Substitutions in a minibinder against a pectinesterase inhibitor domain-containing protein from Solanoideae

Target sequence: MELALANATNTISTIENMLSSKEFDPFAIDCLKDCLELYADAIAMLVDAFTAYLSEHFDIATVLMRTVMDAASTCDEGFTEKKGGLTLLAKENYNLFQLSDISSCIIKQISSVPS

Starting binder sequence: SEEKKKLKKEALEILEEMREALSAYSAVRKEGKNGDSDEVLEAMIEITKVIIDLDKELQEVVKKMLQ

The predicted pose of the binder on its target:
Amino acid sequence: MELALANATNTISTIENMLSSKEFDPFAIDCLKDCLELYADAIAMLVDAFTAYLSEHFDIATVLMRTVMDAASTCDEGFTEKKGGLTLLAKENYNLFQLSDISSCIIKQISSVPS
Amino acid sequence: SEEKKKLKKEALEILEEMREALSAYSAVRKEGKNGDSDEVLEAMIEITKVIIDLDKELQEVVKKMLQ
């Protein structure tokens, strides 16, 4: 879970630097702004998921991690939906998706093991 | 263990601080949503730096929890 949070936090910083550079066309800027919103929401969900995990509310943590996966997918779909083949955040979206998926699987294993 | 309980409390405190920083970030983002001014983006970048520093602190606590 910490790796996913660190990834999302670094990615939002990357998006902010891209927007600050003013080097992108209006379509790319719109996609970056949409992804900024998605990553801000994802970071908030990751903070809540980590809090839930530490409080042993594993069902809540799992749901939040899956919602983070959806945010990464939505950002990636925004770029691929438009002709131009923009892959500005493809690596970041893939990494967040994979880290969140792994975290969800680990939480499910913990919650399904009787003590 | 008493050490694990202390580390858990520290992690929860850091997470709460991150939540507060994210709330401030969201407020700044909403206020400048249609403006896209350099000042709004600069403020967001500064809040992101605070979040990154908090995340680094959280990483250190998590490392200790895994020992």

All structures and binding effects described here were predicted by computation rather than measured.

The first mutant combined D36L in the binder's loop with M44V, I51R and I52K in helix 2, and the modelled interaction became weaker. L36 still touched target K33 but could not keep the aspartate's salt bridge, while V44 shifted from target L36 to E16. R51 and K52 brought charges near target T9 without finding partners, which may have added to the cost.

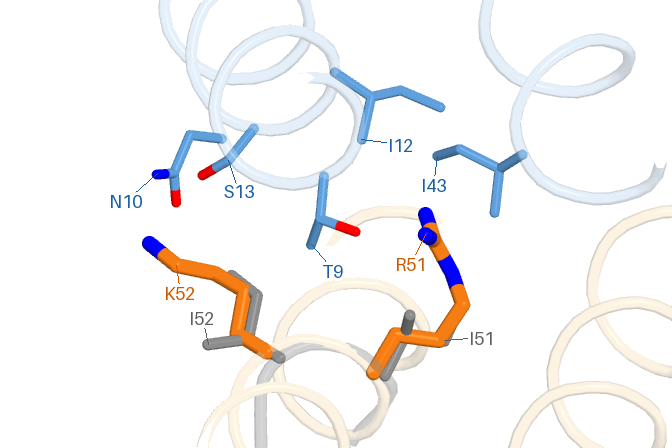
I51R and I52K near target T9, I12 and I43, with old side chains gray, new ones orange and target residues blue. Here and below, any dashes link polar atoms that lie close in one sampled model; only those that persist from model to model count as bonds in the text.

K8A and L15F in helix 1, together with M44A and I45L, were predicted to destabilize the complex greatly. A8 lost the lysine's hydrogen bond to the backbone of target L54, and A44 no longer reached target L36. F15 and L45 kept their neighbors, so the shortened side chains seemed likelier causes, along with binder R29 abandoning target E37 for E16.

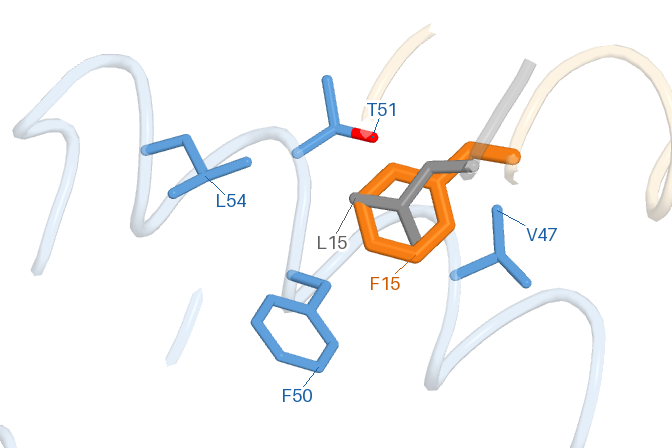
L15F beside target V47, F50, T51 and L54.

With L15N, Y25N and D38Y, the modelled interaction was much weaker. N15 formed hydrogen bonds to target T51 and the V47 backbone but gave up contact with F50, probably a poor exchange on this hydrophobic patch. N25, further along helix 1, lost the tyrosine's contacts with target I12, E16 and A40, and Y38 forfeited a salt bridge to target K22.

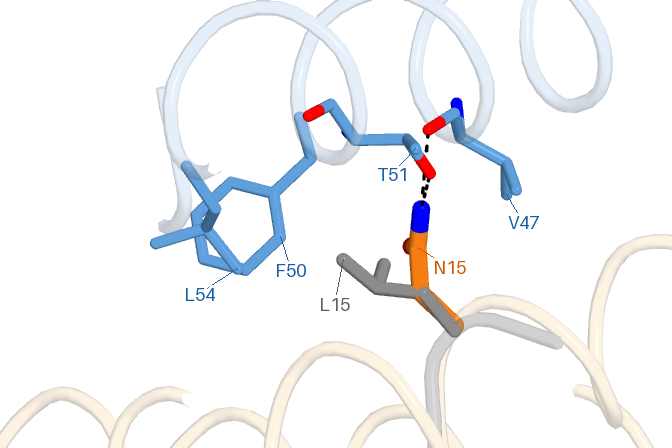
L15N among target V47, F50, T51 and L54.

The mutant carrying L15Y, R19M, D36G and D38L was predicted to destabilize the complex severely. No reliable binding arrangement emerged, so its contacts were unknown. It had, however, removed the charges that paired with target D48, K33 and K22, including R19 in helix 1, which also hydrogen-bonded to target T51.

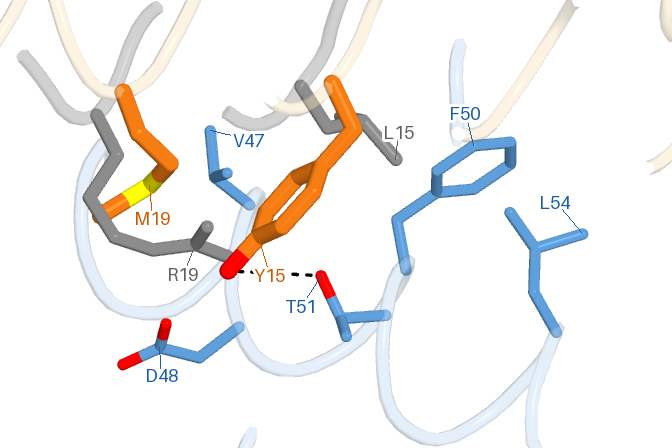
L15Y and R19M near target V47, D48, F50 and T51.

Y25H, E42Q, M44L and V62M made the modelled interaction stronger. H25 kept the hydrogen bond to target E16 with a smaller ring, while Q42 and L44 touched the target only lightly. Late in helix 2, the longer M62 lay against target F50 and L54, plausibly covering more hydrophobic surface, although its effect was not isolated. This became the best design so far, and all four substitutions were carried forward.

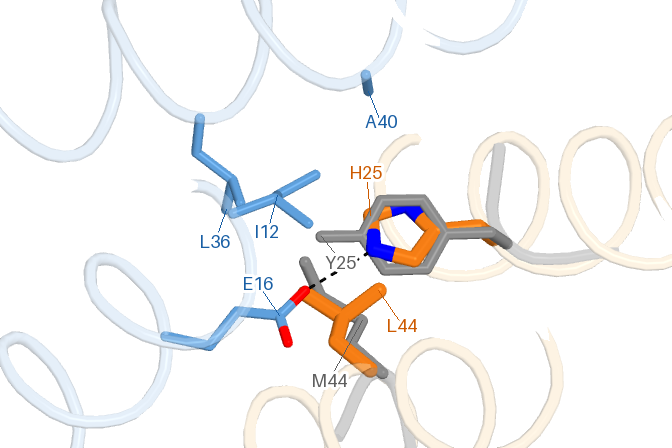
Y25H and M44L near target I12, E16, L36 and A40.

Adding K8L, L44K and T48H weakened the modelled interaction sharply. L8 rested on target L54 but could not donate a hydrogen bond, and K44 only grazed target E16. Midway along helix 2, H48 traded the threonine's contacts with target S13 and E16 for I12. Binder H25, R29 and D38 also lost their previous polar pairings, suggesting a wider disturbance.

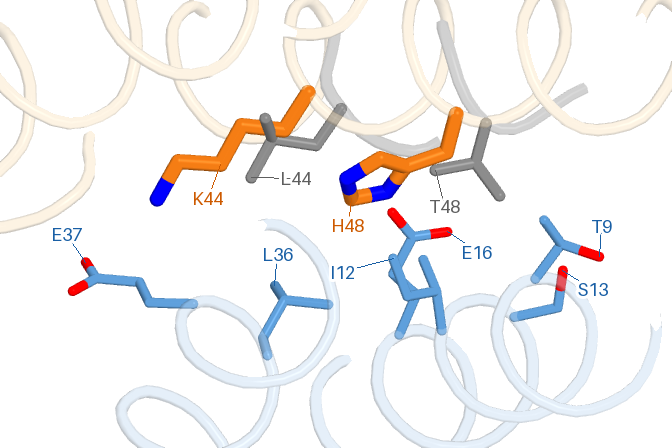
T48H and L44K near target I12, S13, E16 and L36.

A mutant with L12T, L44N and D55L was predicted to destabilize the complex. In helix 1, the smaller T12 lost target T51 and scarcely reached L54, while N44 lost a light contact with target L36. L55 touched target L5 and A6 as the aspartate had, so reduced hydrophobic coverage at the other positions was a plausible explanation.

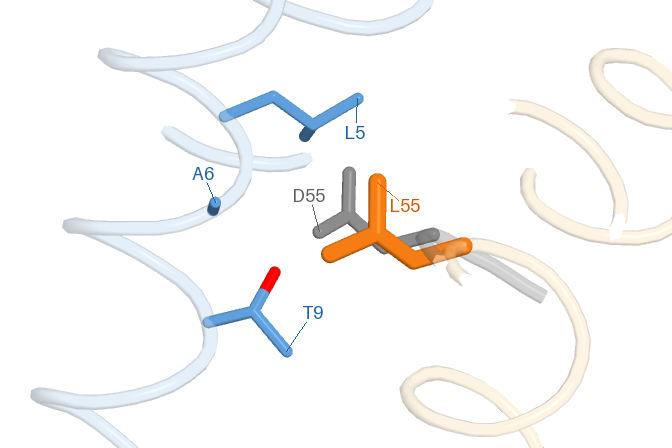
D55L beside target L5, A6 and T9.

The modelled interaction became weaker with R29K, D36Q and I51T. K29 preserved the salt bridge to target E37 but left L36, Q36 lost the charge pairing with target K33, and T51 had less contact with target T9. These modest losses may have accumulated.

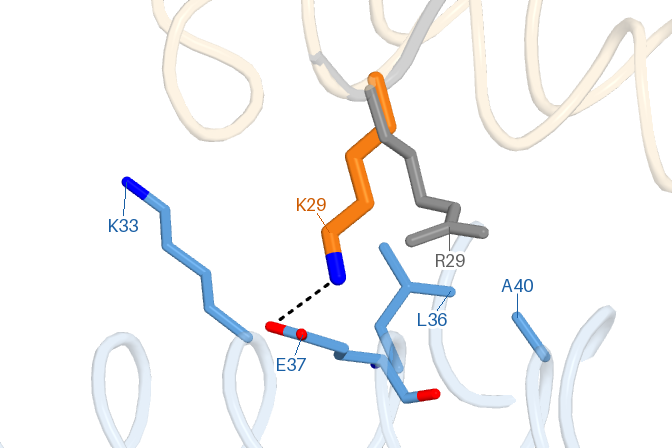
R29K near target K33, L36, E37 and A40.

L12F, S23G, D55R and L66A were predicted to stabilize the complex. F12 set a larger hydrophobic side chain against target T51 and L54. R55 still lay on target L5 and A6, with a positive charge that may have suited the nearby E2 better. Binder positions 23 and 66 made no lasting contact before or after. Although the contact partners did not explain the gain, the mutant became the best design so far.

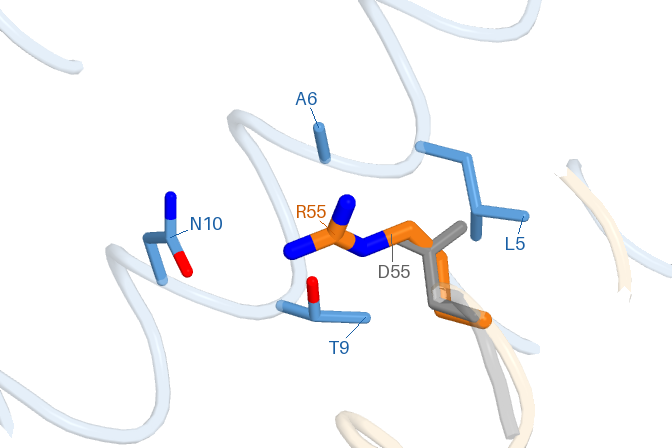
D55R near target L5, A6, T9 and N10.

Next came F12Y, L22K, I45T and R55H, which left the modelled interaction far weaker. New polar contacts did not account for this: Y12 hydrogen-bonded to target S55, H55 bonded to the backbone of target E2, and K22 paired with target D41. One possibility was that lysine, replacing a helix 1 leucine against target I43 and A44, paid heavily for partly burying its charge.

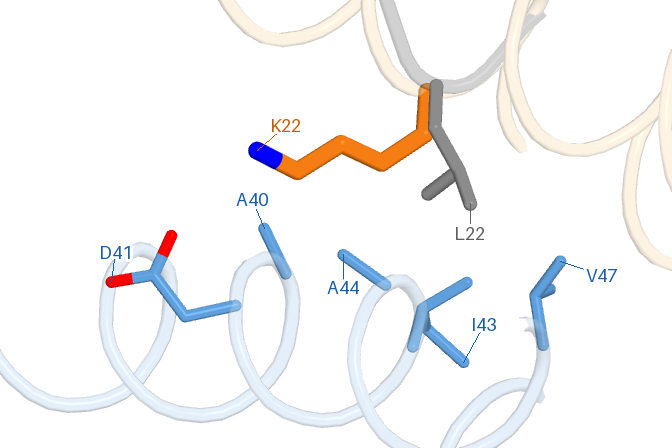
L22K beside target A40, D41, I43 and A44.

Introducing L44H, R55L and L58F was predicted to destabilize the complex markedly. H44 kept light contacts with target E16 and L36, and L55 added target T9. F58 remained on target F50, but binder M62 lost both F50 and L54, as though the larger ring had crowded it off the patch.

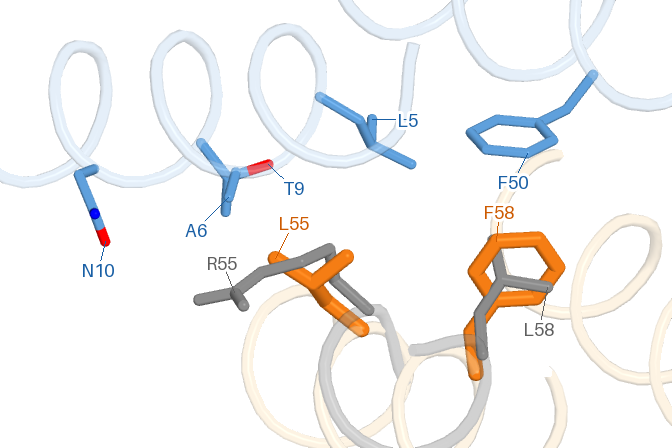
R55L and L58F near target L5, A6, T9 and F50.

With S26A, T48D and Q59I, the modelled interaction grew stronger. A26 stayed clear of the target, though alanine generally favors helices, and I59 rested more fully on target E2. D48 kept contact with target S13 but replaced a hydrogen bond to E16 with a potentially repulsive charge, so its role was unclear. Elsewhere, the backbone of binder N34 bonded to target K33, and R55 bonded to the backbone of target A6. This mutant became the best design so far.

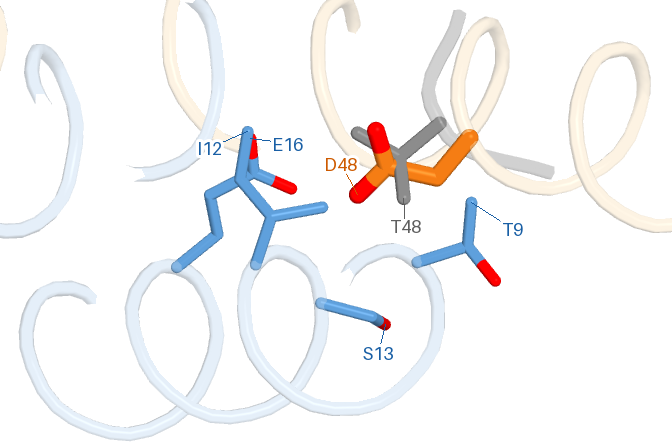
T48D near target T9, I12, S13 and E16.

M18Y, R19N, L58G and M62L were predicted to destabilize the complex greatly, and no dependable arrangement was found. Previously, M18 had covered target L5 and V47, R19 had paired with target D48, and L58 and M62 had shared target F50. Disturbing both helices' main contacts at once may have been too much.

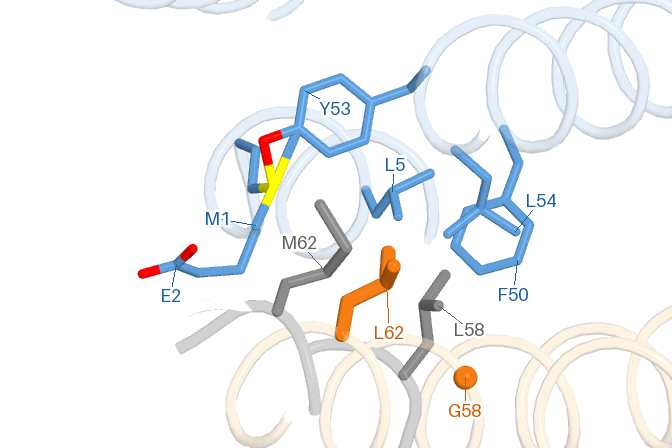
L58G and M62L near target L5, F50, Y53 and L54.

The modelled interaction was much weaker for A11E, D48L and I51E, whose position on the target was uncertain. The glutamates replaced nonpolar residues lightly touching target L54 and T9, where charge may have been unwelcome, and L48 put a hydrophobic group where aspartate had faced polar target S13 and E16.

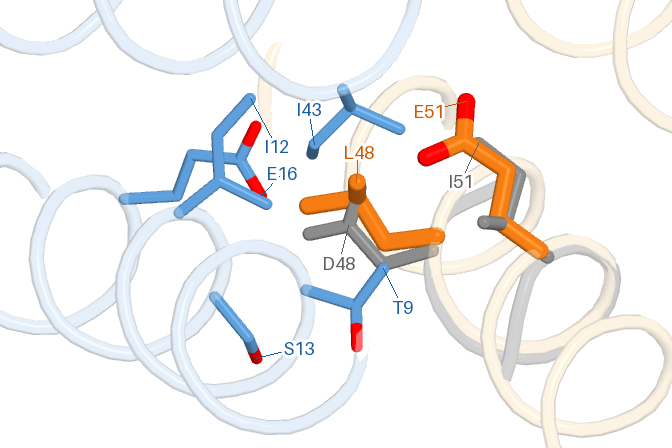
D48L and I51E near target T9, S13 and E16, with the mutant laid onto the earlier design's pose.

Combining L22F, D48G and L58V was predicted to destabilize the complex considerably. F22 kept target I43 and A44 and added A40, but G48 lost target S13, and V58 left target F50, only brushing L5. Those losses, and glycine's tendency to loosen helices, probably outweighed the added contact.

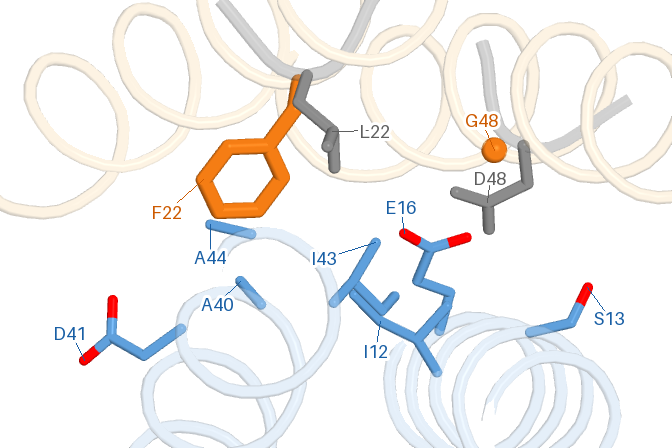
L22F and D48G near target S13, E16, A40, I43 and A44.

K8I, A11F and D48A made the modelled interaction far weaker, with no trustworthy placement to inspect. Isoleucine could not supply the lysine's hydrogen bond to target L54, phenylalanine added bulk beside that residue, and alanine shortened the side chain facing target S13. Any of these could have contributed.

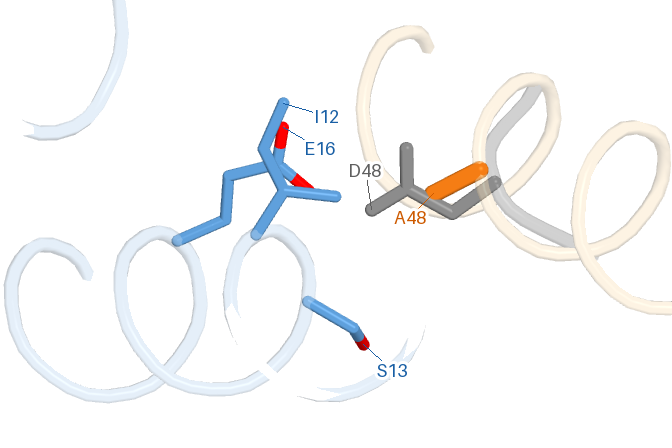
D48A near target I12, S13 and E16, with the mutant laid onto the earlier design's pose.

The best design overall carried L12F, S23G, Y25H, S26A, E42Q, M44L, T48D, D55R, Q59I, V62M and L66A. Its modelled interaction was much stronger than that of the starting binder, and its interface was predicted with confidence.

Final binder sequence: SEEKKKLKKEAFEILEEMREALGAHAAVRKEGKNGDSDEVLQALIEIDKVIIDLRKELIEVMKKMAQ

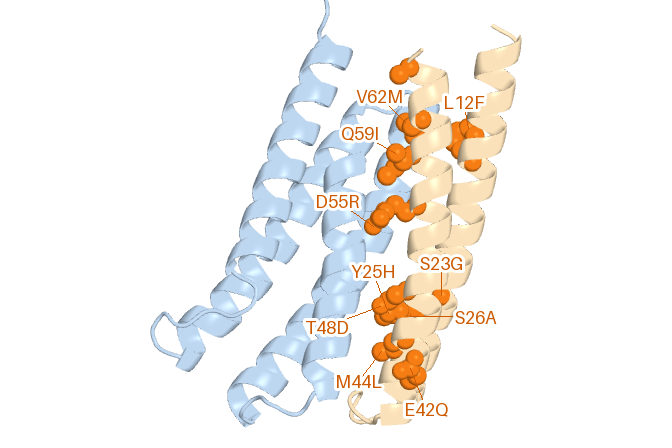
The whole final complex, with the target pale blue, the binder pale orange and side chains that differ from the start as orange spheres.

The predictions favored hydrophobic binder side chains along target I43, A44, V47, F50 and L54: phenylalanine at 12, leucine at 15, 22 and 58, and methionine at 18 and 62. Around these, they favored polar partners, with K8 bonding to the backbone of target L54, H25 to target E16, and R19, R29 and D38 pairing with target D48, E37 and K22, respectively. Helix 2 fared best with L44 near target E16, a small polar residue at 48, and R55, which finally lay on target L5 and A6 and hydrogen-bonded to A6, T9 and N10.

The predictions disfavored mutants that shrank the hydrophobic anchors, enlarged leucines 15, 22 or 58, placed charge at 22 or 51, or removed the surrounding salt bridges. Because substitutions always came in groups, these preferences remained inferences from combinations.